Substitutions in a nanobody directed at a bacterial UPF0235 protein

The surface covered by this nanobody centred on a loop running into a helix, with hydrophobic side chains in the middle and charged ones around the rim. It belonged to UPF0235 protein CL469_00980 from an Acidimicrobiaceae bacterium. Nothing was measured experimentally, and all structures and binding effects were computational predictions.

Target sequence: MENSCIIEARVIPRAQEQKILLQGEIIKIRITEAPVGGRGNESVCRILAKSLKIPKYLISIRSGHKSKKKRVLIEGLSEHEVKKRLSKLAD

Starting nanobody sequence: EVQLVESGGGLVQTGGSLRLSCTASGSLSSFDAMGWYRQVPGTQYELVAGILSSGTALYEDSVKGRFTISRDNAKNTLYLQMNSLKPEDTGMYYCAGWNFSTSASSWGQGTQVTVSS

Backbone model:
């Protein structure tokens, strides 16, 4: 049985710093790049991997490649575990 | 800490094959994810192939259909079968493993793969 999830991430582009926030049920990802294109999507995956402490190859964007609202596959962690780990970063 | 040791690298002609092995000092089952990475000196590490404990495998586009990642828990070894090798596959190949519960990662020392024309 495979523990994986798809999360919805809200990308905040052209920010002064890269940061990930869990605000209620919403996962917000601040990036310094533009909201679309390969560099922005790569930064979303990299920031998630670093925050979740899993290898980046387990994280891929499934839809919303050209949108600030992205659906992101995370392999190896449930949605509950993802949000749990992200809530610890706010503390 | 689980130690990882790669072997099986060497010099091979274009079109040839090599099988890389990565043996763990502890149990491979302690890793939730494992992968093979490669690096040409002066560049960033590049994922070649990854595998989850479930057996799900992921490949870099440039190696799909040519390389196969697998693990043998009885032999405590991760493999990378490399077929139809090209000069651009040349690099130092590293085995890595991640334990999600402890947030620990392990990396081997690398094994050199050189593909000649």
């Amino acid at each position: 049985m495979e523990n994986s999830c798809i999360i919805e991430a809200r990308v905040i582009p052209r920010a002064q710093e890269q940061k990930i926030l869990l605000q209620g049920e919403i996962i917000k990802i601040r990036i310094t790049e533009a909201p679309v294109g390969g560099r922005g999507n790569e930064s979303v995956c990299r920031i998630l991997a670093k925050s979740l402490k899993i290898p980046k190859y387990l994280i891929s964007i499934r839809s919303g490649h050209k949108s600030k609202k992205k659906r992101v596959l995370i392999e190896g962690l449930s949605e509950h575990e993802v949000k749990k780990r992200l809530s610890k970063l706010a503390d | 800490e689980v130690q990882l040791v790669e072997s099986g690298g060497g010099l091979v002609q274009t079109g040839g094959s090599l099988r890389l092995s990565c043996t763990a000092s502890g149990s491979l089952s302690s890793f939730d994810a494992m992968g093979w990475y490669r690096q040409v000196p002066g560049t960033q590490y590049e994922l070649v192939a990854g595998i989850l404990s479930s057996g799900t495998a992921l490949y870099e586009d440039s190696v799909k259909g040519r390389f196969t990642i697998s693990r043998d828990n009885a032999k405590n070894t991760l493999y990378l079968q490399m077929n139809s090798l090209k000069p651009e596959d040349t690099g130092m190949y590293y085995c890595a493993g991640w334990n999600f519960s402890t947030s620990a990662s392990s990396w081997g020392q690398g094994t050199q793969v050189t593909v000649s024309s």

Residues were numbered sequentially along each chain, without an antibody numbering scheme. Every mutant carried one substitution in the binder and was compared with the baseline, the best design up to that point.

The first mutant, p.Gly50Tyr, replaced a CDR2 glycine that grazed target Tyr57. Applied to the baseline, it was predicted to disfavor binding. No reliable pose emerged, perhaps because the site had no room for a side chain.

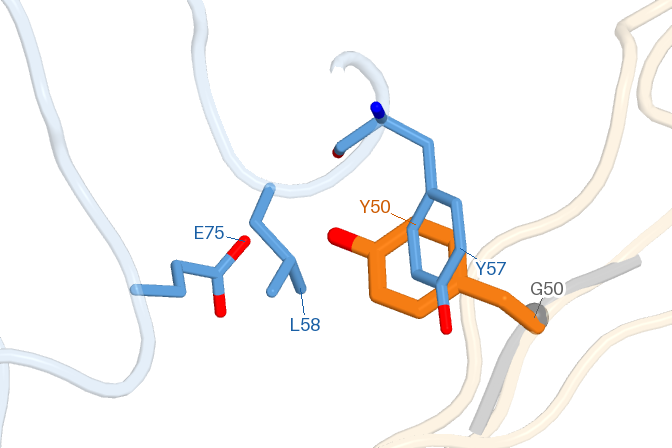
The p.Gly50Tyr mutant is laid onto the earlier pose, with the old residue gray, the new one orange, and target Tyr57, Leu58 and Glu75 blue. Each close-up shows one of several predicted models, with close polar atoms joined by dashes; a bond that most other predictions lack is treated as absent in the text.

In CDR1, p.Gly35Thr altered another glycine in slight contact with target Tyr57. Predicted binding deteriorated. The binder could not be placed with confidence, and the branched threonine may have crowded the tyrosine.

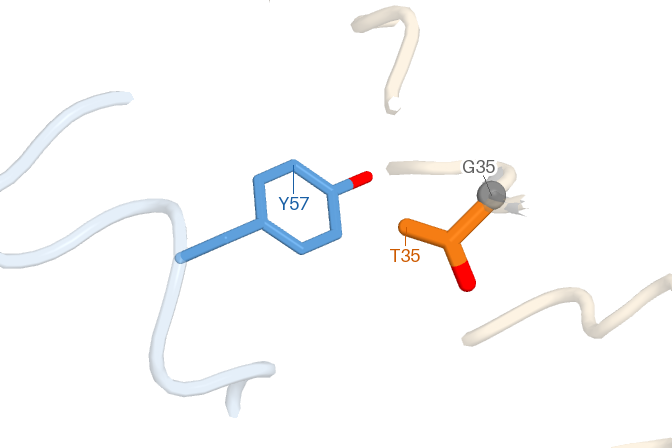
The p.Gly35Thr mutant is overlaid on the earlier pose beside target Tyr57.

Binder Ile51, in CDR2, also only brushed target Tyr57. The conservative substitution p.Ile51Leu left predicted binding about as it was. Leucine kept the same marginal contact, suggesting that this side chain had little role in recognition.

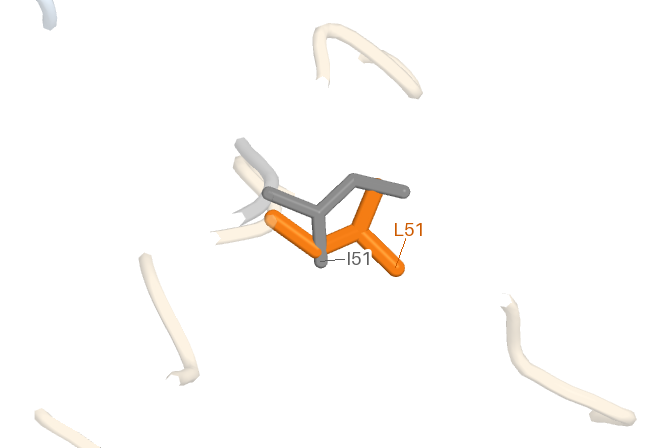
The p.Ile51Leu site is shown, with no target residue near enough to draw.

With p.Gly35Met, the CDR1 glycine beside target Tyr57 received a long, flexible side chain. Modelled binding got worse. The pose was uncertain, as with threonine, so lack of space seemed a likelier cause than branching or polarity.

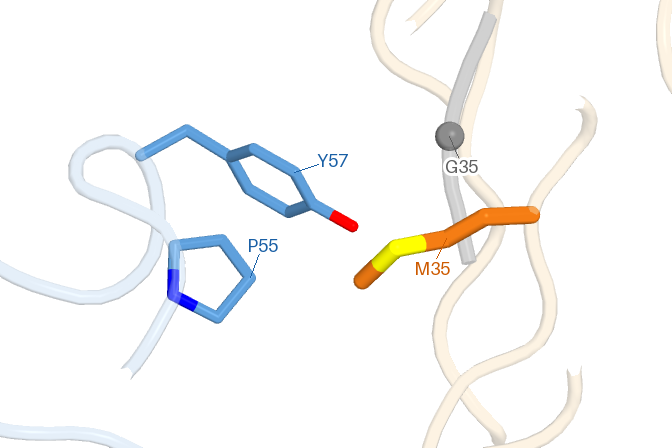
The p.Gly35Met substitution appears with target Pro55 and Tyr57.

Binder Leu52, in CDR2, rested against target Leu58. Applied to the baseline, p.Leu52Glu was computed to disfavor binding. No dependable complex resulted. A carboxylate was probably a poor partner for leucine, and target Glu2 and Glu75 nearby may have repelled it.

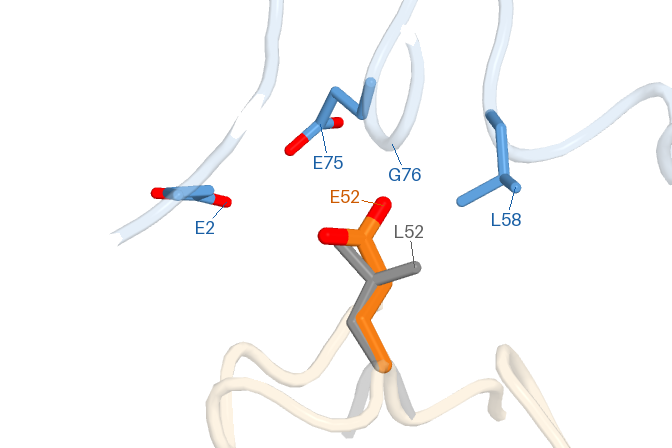
The p.Leu52Glu mutant is laid onto the earlier pose near target Glu2, Leu58, Glu75 and Gly76.

In CDR3, p.Ser103Glu replaced a serine lying against target Lys53. Predicted binding improved, and this mutant became the baseline. The glutamate kept that contact and added a salt bridge to the lysine, a likely source of the gain. Elsewhere, binder Ala33 met target Pro55, binder Trp98 traded target Tyr57 for Ile54, and binder Thr56 lost its hydrogen bond to target Glu2.

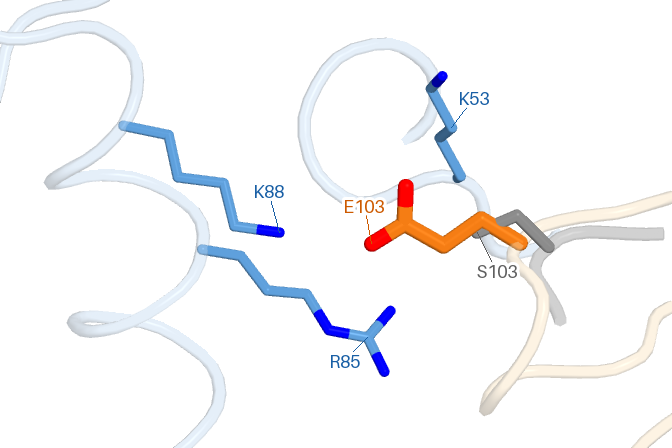
The p.Ser103Glu substitution appears with target Lys53, Arg85 and Lys88.

Binder Met34, in CDR1, hydrogen-bonded to target Tyr57 through the backbone. The aromatic substitution p.Met34Tyr weakened predicted binding. That bond survived, and binder Ser53 and Ser54 gained hydrogen bonds to target Glu2. However, binder Ala33 and Phe100 left target Pro55, and binder Trp98 left target Ile54. The new polar contacts apparently did not repay the lost hydrophobic packing.

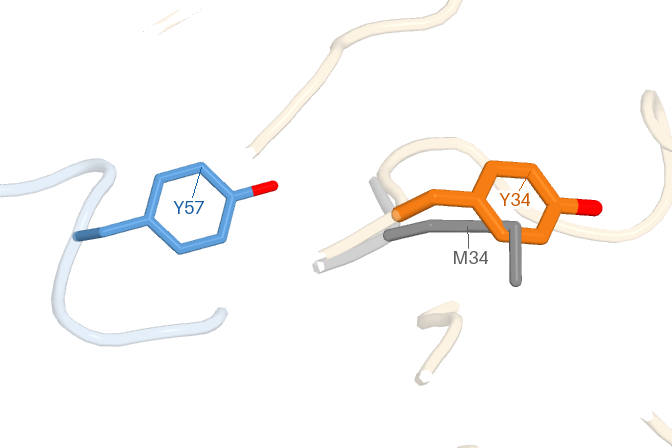
The p.Met34Tyr substitution appears with target Tyr57.

Binder Phe100, in CDR3, nestled among target Ile54, Pro55, Leu58 and Gly76 and made a backbone hydrogen bond to Arg85. With p.Phe100Ala, modelled binding got much worse. The binder had no convincing placement, presumably because a methyl group could not fill the space left by the ring.

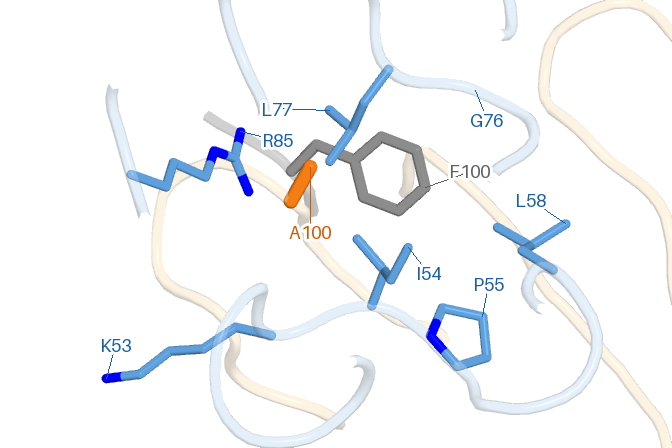
The p.Phe100Ala mutant is overlaid on the earlier pose among target residues including Ile54, Pro55, Leu58 and Arg85.

The binder's own Leu58, in CDR2, leaned on target Tyr57. Applied to the baseline, p.Leu58Ser was roughly neutral for predicted binding. Serine scarcely reached the tyrosine, which implied that the leucine's packing had contributed little.

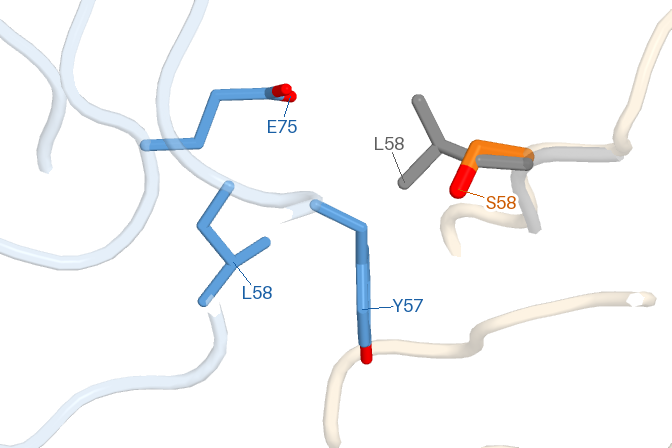
The p.Leu58Ser substitution appears with target Tyr57, Leu58 and Glu75.

The substitution p.Gly50Leu put an aliphatic side chain on the CDR2 glycine that skimmed target Tyr57. Computed binding deteriorated sharply. The pose was unreliable, suggesting that hydrophobicity could not compensate for added bulk.

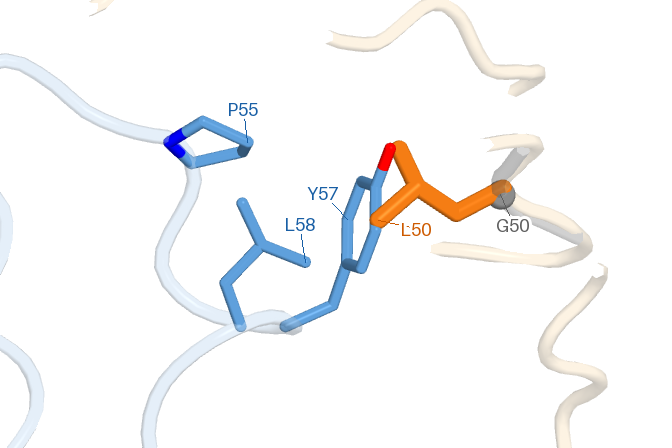
The p.Gly50Leu mutant is laid onto the earlier pose near target Pro55, Tyr57 and Leu58.

At the same glycine, p.Gly50Phe set an aromatic ring near target Tyr57. It greatly weakened predicted binding. No stacking could be established because the placement was uncertain, and crowding again seemed likely.

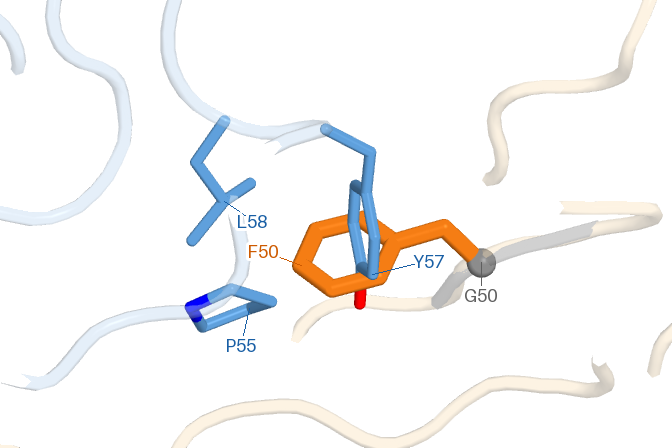
The p.Gly50Phe mutant is overlaid on the earlier pose near target Pro55, Tyr57 and Leu58.

In this baseline, binder Leu52 contacted target Met1 as well as Leu58. With p.Leu52Trp, modelled binding got much worse. No trustworthy pose was found. Together with the glutamate result, this suggested a site suited to a nonpolar side chain of moderate size.

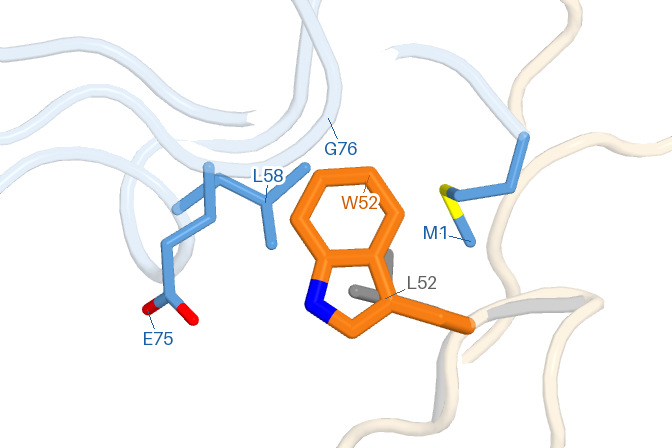
The p.Leu52Trp mutant is laid onto the earlier pose near target Met1, Leu58, Glu75 and Gly76.

Binder Trp98, in CDR3, covered target Ile54 and Pro55. Applied to the baseline, p.Trp98Ile was predicted to disfavor binding strongly. The arrangement of the chains became doubtful. Isoleucine, though hydrophobic, probably could not replace the broad, flat face of the indole.

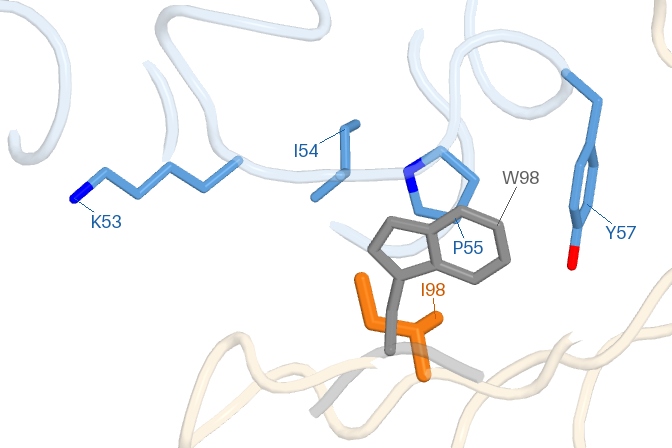
The p.Trp98Ile substitution appears with target Lys53, Ile54, Pro55 and Tyr57.

In CDR1, p.Ala33Val enlarged a residue touching target Pro55. Predicted binding deteriorated. Valine kept the proline and reached target Leu58, while binder Tyr37 met target Tyr57. However, binder Leu52 lost target Leu58 and binder Phe100 lost target Pro55, so valine may have gained its contact by displacing more useful neighbors.

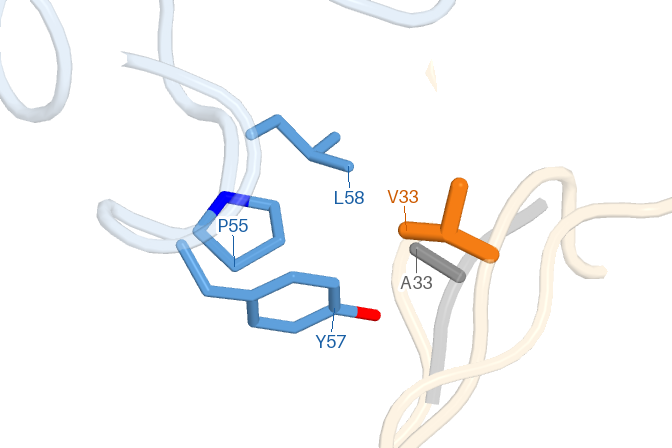
The p.Ala33Val substitution appears with target Pro55, Tyr57 and Leu58.

Binder Gly50, at the edge of target Tyr57, next received just a methyl group. This substitution, p.Gly50Ala, greatly weakened computed binding. Even alanine left the pose unresolved, so the position seemed to need either the minimal size of glycine or its backbone freedom.

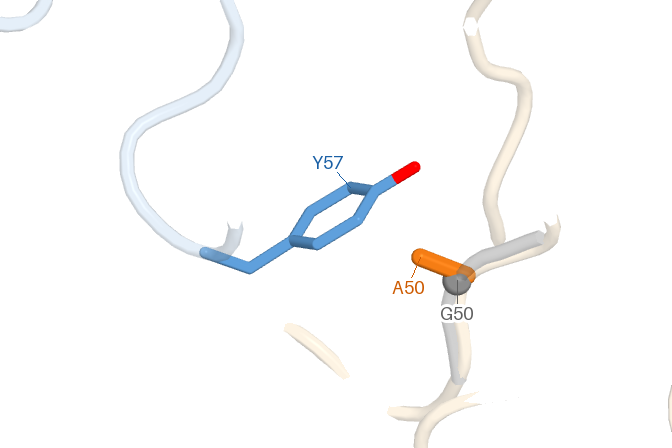
The p.Gly50Ala mutant is overlaid on the earlier pose beside target Tyr57.

Binder Thr56, in CDR2, had no steady contact with the target in this baseline. With p.Thr56Lys, predicted binding got better, and the mutant became the baseline, retaining p.Ser103Glu. Lysine formed a salt bridge with target Glu75. Its length and positive charge probably let it use an acidic partner that threonine had not engaged.

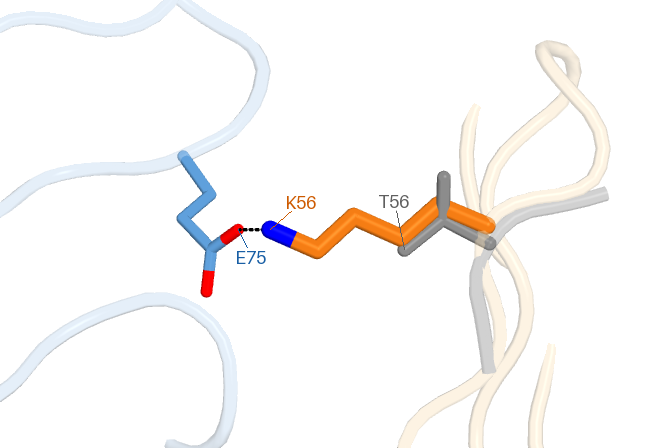
The p.Thr56Lys substitution appears with target Glu75.

Binder Phe100 now touched target Leu77 in addition to Ile54, Pro55, Leu58 and Gly76, and kept its backbone bond to Arg85. Applied to the baseline, p.Phe100Asp was computed to disfavor binding strongly. No credible pose remained. Like alanine, aspartate removed the ring, and it would also have put a charge in largely nonpolar surroundings.

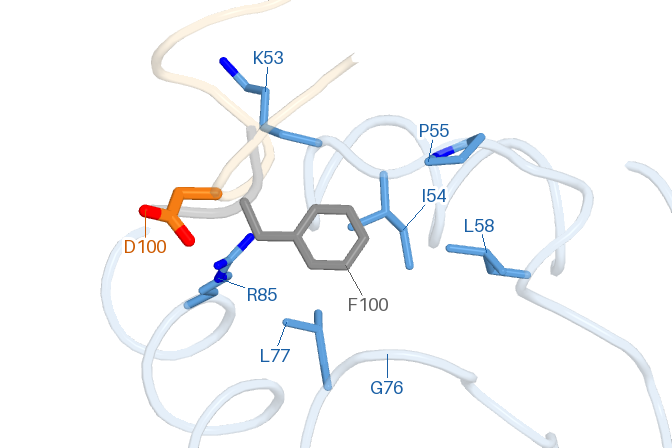
The p.Phe100Asp mutant is laid onto the earlier pose among target residues including Ile54, Pro55, Leu58, Leu77 and Arg85.

The substitution p.Leu58Tyr replaced the CDR2 leucine that lay against target Tyr57. Predicted binding improved greatly, and the mutant became the baseline. The new ring packed against target Tyr57, Leu58 and Glu75 and hydrogen-bonded to Glu75, while binder Glu103 gained a salt bridge to target Arg85. Tyrosine probably succeeded by spanning the hydrophobic patch and its polar edge, which neither leucine nor serine had done.

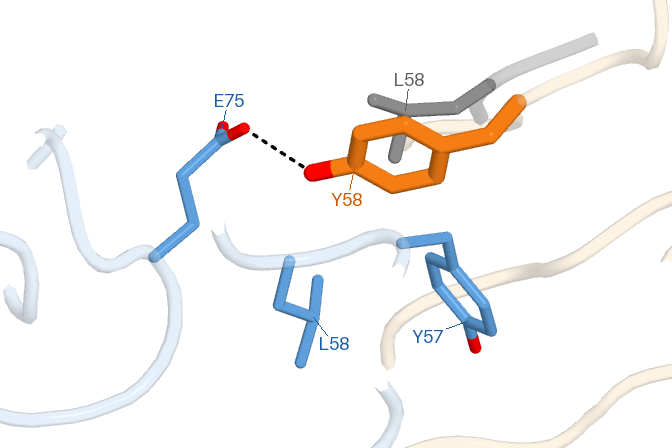
The p.Leu58Tyr substitution appears with target Tyr57, Leu58 and Glu75.

The best design overall thus combined p.Ser103Glu, p.Thr56Lys and p.Leu58Tyr. It was predicted to bind far better than the starting nanobody, and its interface was modelled with confidence.

Final nanobody sequence: EVQLVESGGGLVQTGGSLRLSCTASGSLSSFDAMGWYRQVPGTQYELVAGILSSGKAYYEDSVKGRFTISRDNAKNTLYLQMNSLKPEDTGMYYCAGWNFSTEASSWGQGTQVTVSS

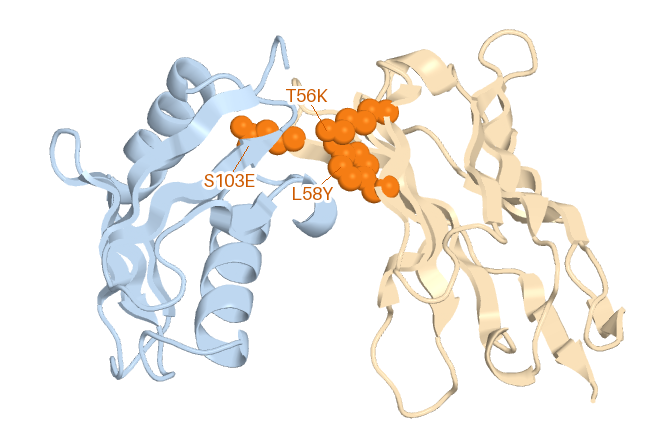
The whole final complex shows the target in pale blue, the binder in pale orange, and side chains that differ from the start as orange spheres.

For this target, the predictions favored a closely fitted hydrophobic center. Large aromatic side chains at binder positions 98 and 100 covered target Ile54 and Pro55, with Phe100 extending to Leu58, Gly76 and Leu77. A medium nonpolar residue suited binder position 52, and a small one suited position 33. Target Tyr57 lay against binder framework Leu47 and made backbone hydrogen bonds with binder Met34 and Ile51.

At the rim, the predictions favored complementary polar groups. Target Glu75 accepted a salt bridge from lysine at binder position 56 and a hydrogen bond from tyrosine at position 58. Glutamate at binder position 103 suited target Lys53 and Arg85, touching both and pairing with the arginine in the final model. The changes to avoid, by these predictions, were adding side chains at binder Gly35 or Gly50, enlarging Ala33, Met34 or Leu52, removing the rings of Trp98 or Phe100, and placing acids in the hydrophobic center.